# A minibinder against a Bacteroidota corrinoid adenosyltransferase

Target, corrinoid adenosyltransferase (possibly one domain of it): MKVYTKTGDGGTSSLIGGRRVRKNDVHLEIYGTLDELSSFIGLLKNQQELEKYKNELTHIQQTLVNINCIFATDDPEIAKNNSFDIKNIQFLENKIDEYEQMLPPVTDFLIPGENKSNAITNICRTICRRAERRINDLQLAEFQTAAAIYINRLSDYFFVLGRKITY

Starting binder, 79 residues: ESLKEELERLLDKFFRGRESTVELLARAAVNSPNPEIAERFLESLREAAKRPDPRERRRAVRNAAYDFLEELQKAQRKQ

The two are predicted to dock like this:
Amino acid sequence: MKVYTKTGDGGTSSLIGGRRVRKNDVHLEIYGTLDELSSFIGLLKNQQELEKYKNELTHIQQTLVNINCIFATDDPEIAKNNSFDIKNIQFLENKIDEYEQMLPPVTDFLIPGENKSNAITNICRTICRRAERRINDLQLAEFQTAAAIYINRLSDYFFVLGRKITY
Amino acid sequence: ESLKEELERLLDKFFRGRESTVELLARAAVNSPNPEIAERFLESLREAAKRPDPRERRRAVRNAAYDFLEELQKAQRKQ
């Protein structure tokens, strides 16, 4: 189900339910930030060093599409049929645990960008963190809680992935 | 000790370094439209804390959080 309509050229956007909002609305900021994140994940997953991670990165992109739908409305009556699959959080937790087992403990401040793939991974991580800040500006509806947790965990996934592809 | 404070304390033991996730879970529980959902979550966390094996405790806490999130979403669909 599409919960976000294409905007007209008049500087406004519509949420589902016909309510028109200004372009700087926090929902639109979240949508744009997650769309930007998906684009950089696309750049990342096509790096040579990321070939074995391509399927999991594509899965994350698909999950971000669902998350954009969940954040596209603040009306619980319209959104109550938009459930987030909790298995997506389990997926991230399992990957973080798997990669951390392969890595030494973090002991020092890490400077991003040891190579191009690490740099792109850290761009993804920082975009995730910007999305988190925008989500924190919302008065979250309860149906949005699992999606918010996913975005929080996703920033940790990119941190661990960046280390995994460097070590 | 309030409900939120106990939830945060129990979650902090198992989500150290993930303070935003702890806050999101605790806030969602306090704001739950059905207080029985929050009570079941809290009871599951108390039971998880009793497990002697650290790996089993971590898994039990995660499973409690997943079950809570599932129940919360089901409650939203019925409203």

The site is mostly helical. The target offers a hydrophobic patch around I86, I89, A148 and I149, bordered by polar residues including E93, D97, E142 and N152. Binder helix 2 meets it through T21, L24, L25 and A28, and helix 4 through a stretch from R58 to Q76. All structures and binding changes here come from a computational model, not from measurement.

Each design is compared with its parent, the best design up to that point.

## Target T145 and its surroundings

Bearing A to S at position 28, the binder is predicted to bind with about the same strength. Binder A28, in helix 2, rests against target T145, and serine makes a hydrogen bond there instead. The bond may only repay the cost of taking a hydroxyl out of water. The parent keeps A28.

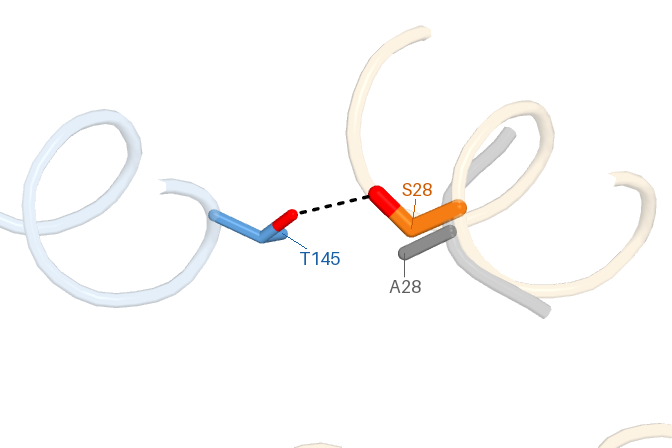
A to S at position 28 beside target T145, with the old side chain gray, the new one orange and target residues blue. These views use one predicted model apiece and draw its polar contacts as dashes; only those that persist from model to model count as bonds in the text.

Due to L to R at position 72, the modelled interaction is undermined. Binder L72, in helix 4, packs against target E142. Arginine adds a salt bridge and a backbone hydrogen bond to E142, and a hydrogen bond to target T145. However, binder A28 loses T145 and binder L69 loses target A146, so the new bonds may cost more in packing than they return. L72 stays.

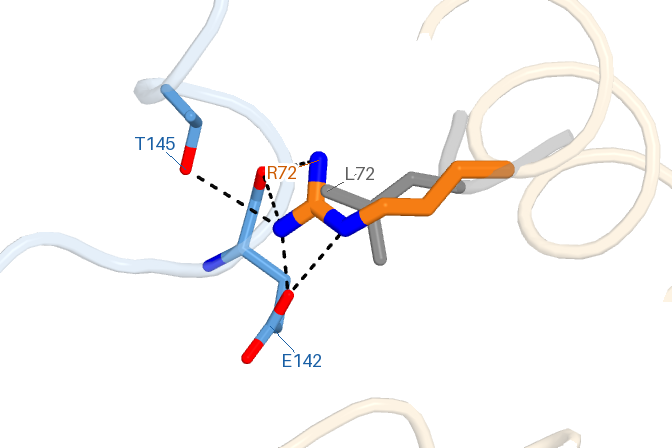
L to R at position 72, with target E142 and T145.

The output for N to D at position 31 with Q to H at position 73 is greatly impaired predicted binding. In helix 2, either residue at 31 only grazes target E142, though aspartate brings a like charge near it. In helix 4, Q73 packs on target F84 and hydrogen-bonds to its backbone, whereas histidine only rests on target S83. Binder S20 gains a bond to target E132. Either mutation could be responsible, and both are dropped.

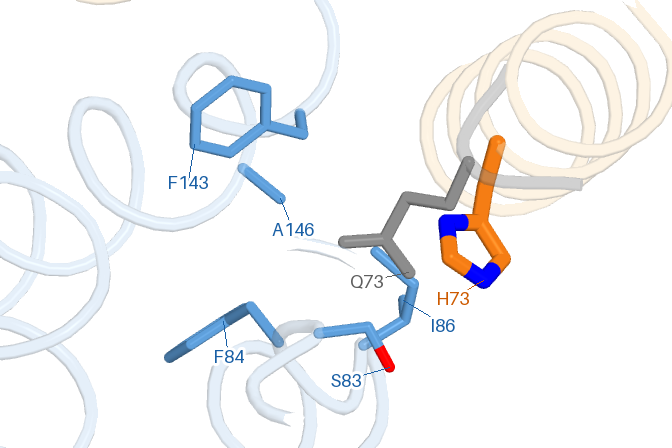
Q to H at position 73, with target S83, F84 and I86.

## The binder loop and the two contact helices

R to M at position 18 seems to hurt binding in the model. R18, in the loop before helix 2, lies at the fringe of target R153 and D156, and methionine packs against R153. These contacts do not explain the decline. The parent keeps R18.

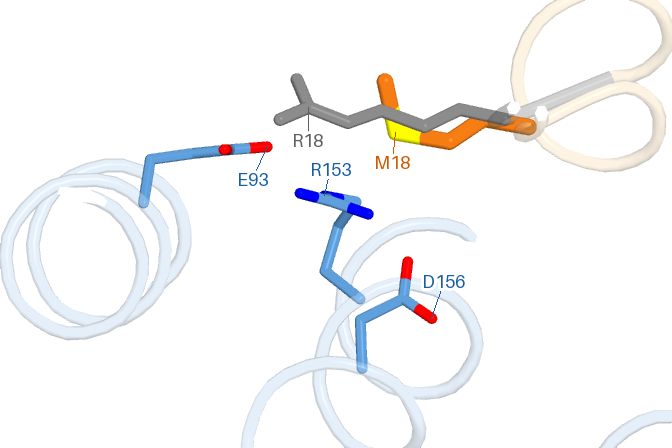
R to M at position 18, with target E93, R153 and D156.

The model says L to E at position 25 with E to Q at position 70 severely weakens the interface. In the parent, helix 2's L25 covers target I149 and helix 4's E70 lies against target I86. The mutant cannot be placed reliably, so its contacts are unknown. A carboxylate against I149 is a plausible cause, but the effects are not separated. Neither mutation is kept.

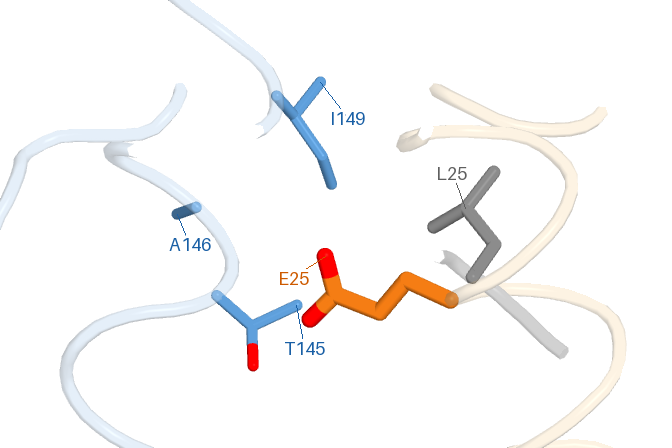
L to E at position 25, with target T145, A146 and I149.

Predicted affinity following Q to I at position 76 turns out higher. Near the end of helix 4, Q76 packs on target F143. Isoleucine reaches both F143 and E142, and binder N31 now settles against E142 too. A branched hydrocarbon probably suits the aromatic ring and the glutamate's carbon stem better than an amide does. This design becomes the parent.

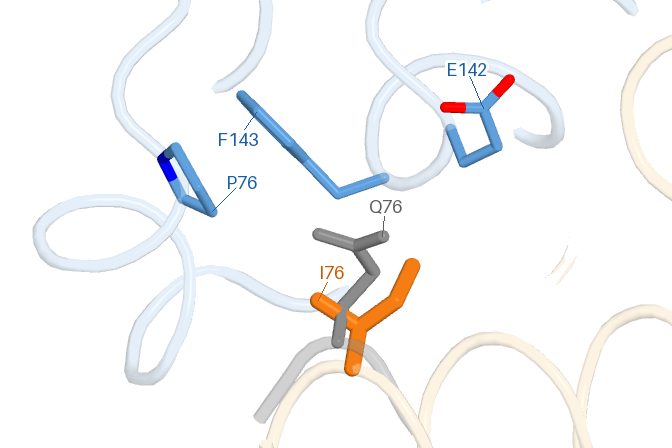
Q to I at binder position 76, with target E142 and F143.

## Target N136, N152 and nearby residues

Bearing S to R at position 20, the binder is expected to bind more strongly. S20, early in helix 2, hydrogen-bonds to target N152. The longer arginine reaches target N136, both bonding to it and packing against it. Binder R18 also switches its salt bridge from target D156 to E93. Reach combined with a polar tip may be the advantage. R20 joins I76 in the parent.

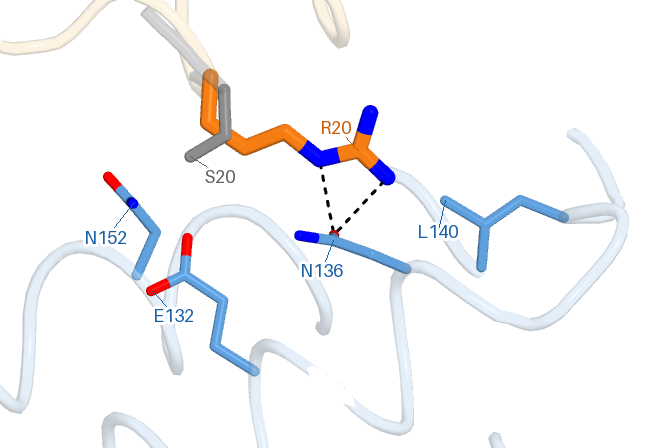
S to R at position 20, with target E132, N136 and N152.

Due to R to Y at position 20, the computed interaction is weakened. Tyrosine packs on target E132 and N136 but lacks arginine's hydrogen bond to N136. Bulk alone appears insufficient on this polar surface, where a flexible chain can more easily aim its donor groups. R20 stays.

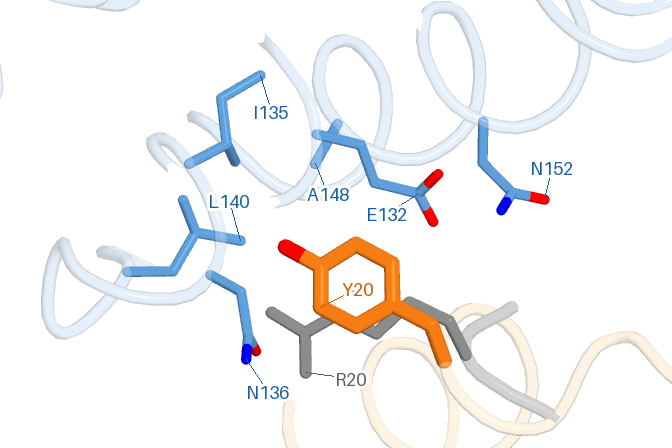
R to Y at position 20, with target E132, N136 and N152.

For R to M at position 18 with L to F at position 72, the model returns much poorer binding. Methionine gives up R18's salt bridge to target E93 and lies against target N152. Phenylalanine packs on target E142, which L72 now only brushes. Helix 2 trades contacts, gaining target L138, L140 and T145 but losing A148 and its hydrogen bonds to N136 and N152. M18 was unfavorable alone on an earlier parent, but F72's share is unknown. Both are dropped.

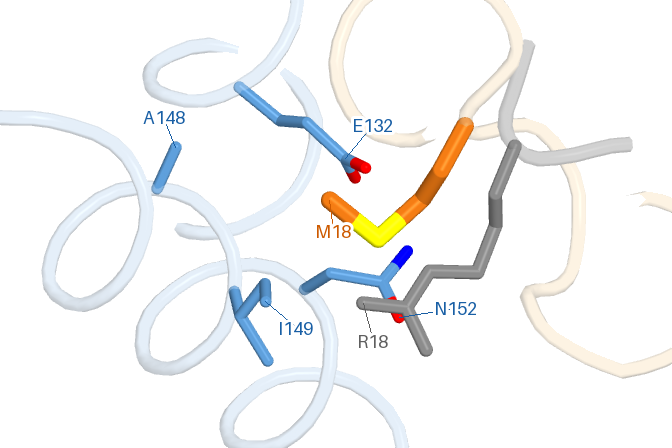
R to M at position 18, with the old binder laid onto the new pose, near target E132, I149 and N152.

## The hydrophobic patch and its rim

L to A at position 25 with Y to G at position 66 looks very damaging to predicted binding. In the parent, L25 covers target I149, while Y66 in helix 4 spans target I86, I89 and Q90. No dependable pose emerges for the mutant. Both mutations remove nonpolar surface, and glycine may also loosen the helix. The parent stands.

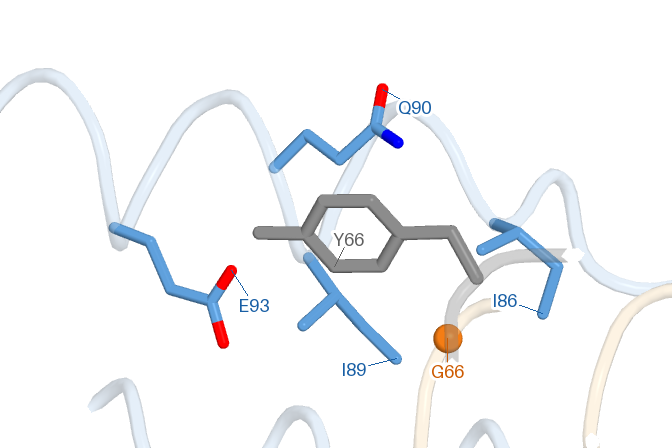
Y to G at position 66, with target I86, I89 and Q90.

According to the model, L to F at position 25 weakens the interface. Phenylalanine still packs on target I149, but binder T21 loses its contact with that residue and binder R18 loses its salt bridge to target E93. The rigid ring may crowd the helix, suggesting that shape matters here as well as hydrophobicity. L25 stays.

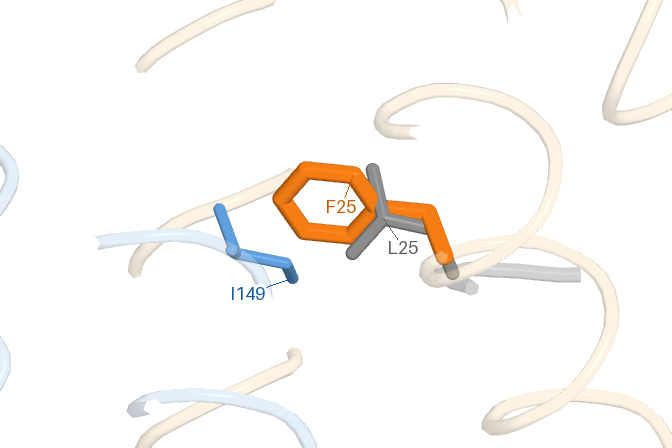
L to F at position 25, with target I149.

Computed affinity following R to E at position 18 and N to K at position 31 turns out lower. R18 pairs with target E93 while sitting near the like-charged target R153. Glutamate reverses this, pairing with R153 but approaching E93. Lysine at 31 packs on target E142 as asparagine does, without a salt bridge. Charge reversal may just exchange one repulsion for another, though neither mutation is isolated. Both are dropped.

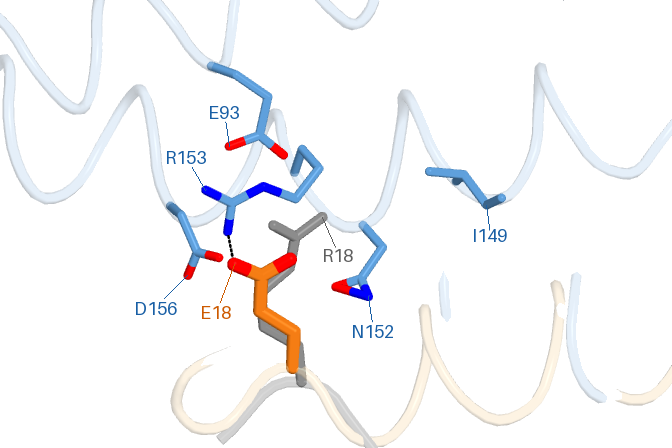
R to E at position 18, with target E93, R153 and D156.

Bearing L to M at position 24 and Y to H at position 66, the binder is predicted to bind less strongly. In helix 2, methionine keeps leucine's contacts with target A148 and I149 and adds L140. Histidine hydrogen-bonds to target Q90 and E93 but loses tyrosine's contact with I89. Binder R18 and R62 both lose salt bridges to E93, with R18 turning to target D156. These losses may outweigh the additions, and neither mutation is kept.

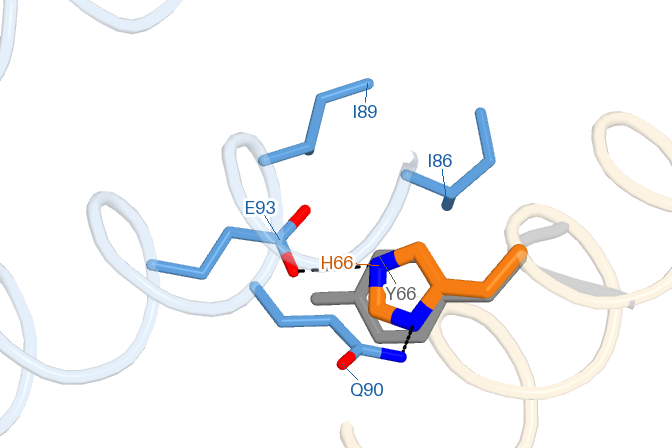
Y to H at position 66, with target I86, I89, Q90 and E93.

## The periphery

Due to R to S at position 20 and R to M at position 77, the modelled interaction is heavily undermined. Serine keeps a hydrogen bond to target N136 but lacks arginine's packing. In helix 4, methionine lies against target K80 and S83, which R77 hardly reaches. The earlier preference for arginine over serine suggests position 20 contributes, but M77 is not tested alone. Both arginines stay.

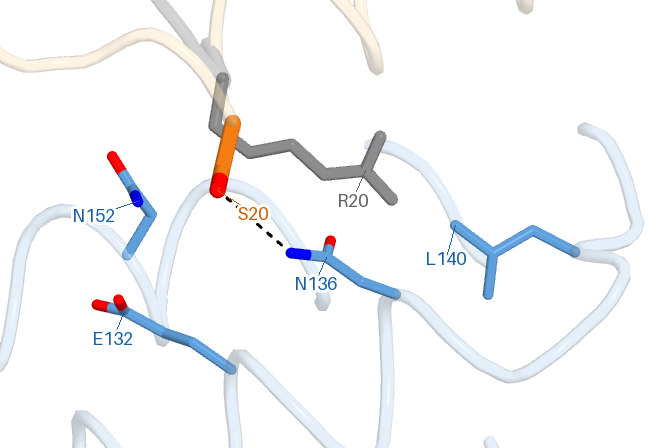
R to S at position 20, with target E132, N136 and N152.

The output for K to E at position 4 with N to Q at position 63 is essentially unaltered predicted binding. These positions, in helices 1 and 4, make no lasting target contact before or after. Binder Q79 loses a backbone hydrogen bond to target K80, at no evident cost. The parent is retained.

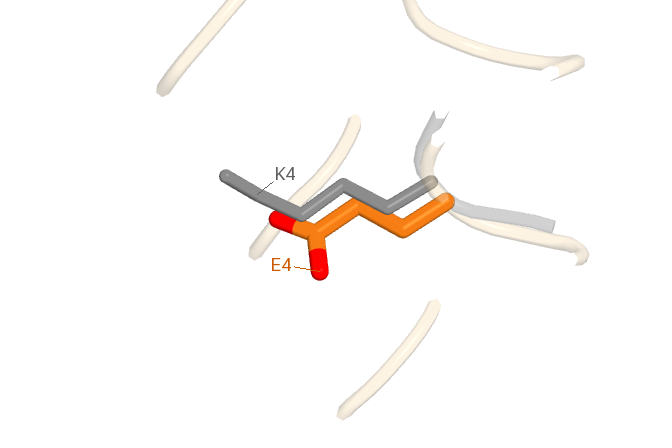
K to E at position 4, with no target residue close enough to draw.

R to D at position 16 seems not to matter for modelled binding. Neither side chain at this loop position engages the target steadily, which probably explains why a charge reversal is tolerated. R16 stays.

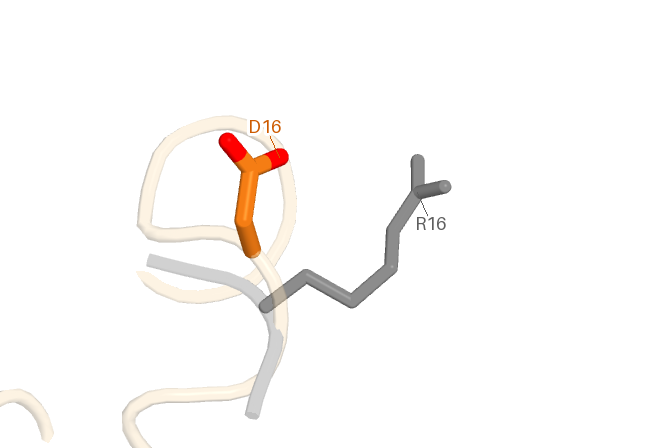
R to D at position 16, with no target residue close enough to draw.

## Target E93 and the face of helix 2

The model says F to Y at position 15 with R to S at position 18 strengthens the interface. In the loop, F15 has no steady contact, whereas tyrosine packs on target E93 and hydrogen-bonds to it. S18 bonds to target N152, giving up arginine's salt bridge to E93 but also its closeness to target R153. Binder Y66 gains a bond to E93 as R62 loses its salt bridge there. Neutral hydroxyls may suit this mixed-charge surface, though the credit belongs to the pair. Both enter the parent.

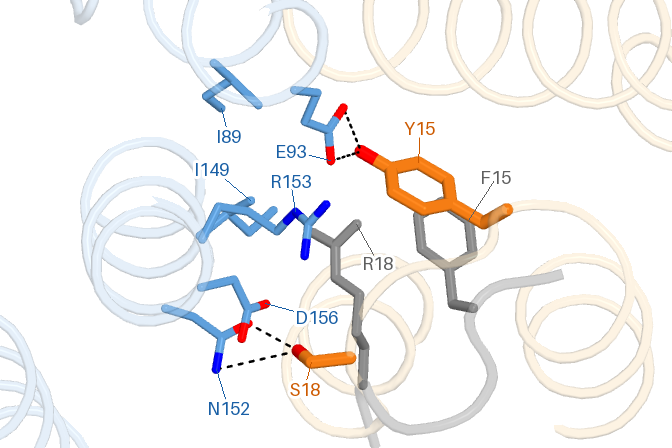
F to Y at position 15 and R to S at position 18, with target E93, N152 and R153.

Predicted affinity following L to A at position 24 and A to Q at position 28 turns out far lower. Alanine loses leucine's packing on target A148 and I149, touching L140 instead. Glutamine packs on target E142 and hydrogen-bonds to T145. The binder shifts, and its Y15 leaves target E93. Shrinking one side chain while enlarging another a turn away may unseat helix 2. Both mutations are dropped.

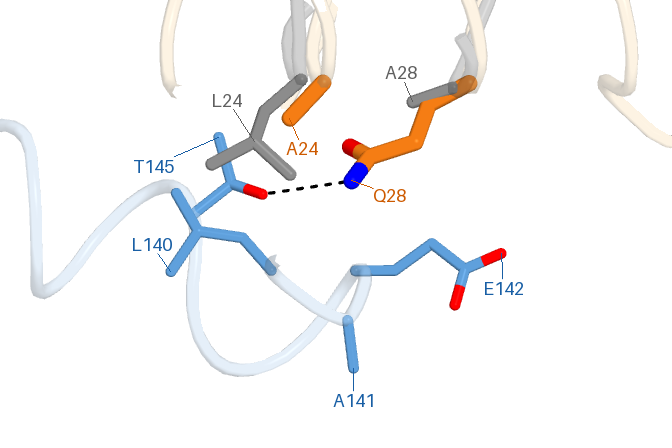
L to A at position 24 and A to Q at position 28, with the old binder laid onto the new pose, near target L140, E142 and T145.

## The resulting interface

The best design carries Y15, S18, R20 and I76. It is predicted to bind far better than the starting binder, with a confidently modelled interface.

Its sequence: ESLKEELERLLDKFYRGSERTVELLARAAVNSPNPEIAERFLESLREAAKRPDPRERRRAVRNAAYDFLEELQKAIRKQ

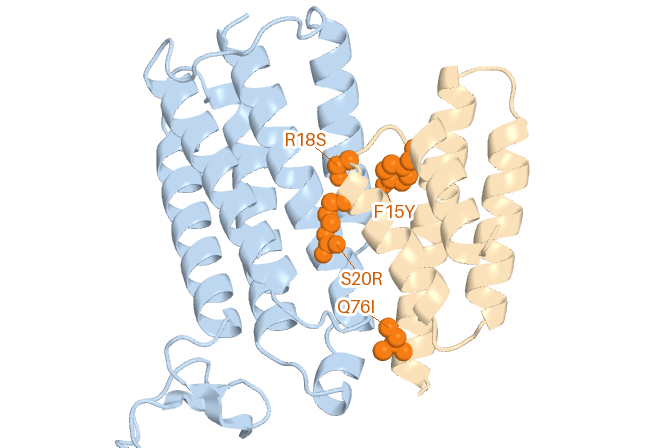
The final complex, with the target pale blue, the binder pale orange and side chains that differ from the start as orange spheres.

The predictions favor a fitted hydrophobic center, with binder L24, L25 and L69 around target I149, Y66 over target I86, and I76 against target F143. Position 28 accepts a small residue, alanine or serine, and leucine is preferred to arginine at 72.

At the rim they favor well-placed hydrogen bonds: binder R20 to target N136, S18 and T21 to target N152, and Y15 and Y66 to target E93. Binder Q73 also bonds to the target F84 backbone, and R62 pairs with target D97, although neither is tested alone.

The modelled results argue against methionine at binder position 18 and aromatic rings at 20 or 25. On the evidence of paired mutations, they also discourage shrinking 24, 25 or 66 and putting a charge against target I149. Extra polar bonds appear to be a poor trade when they displace existing packing.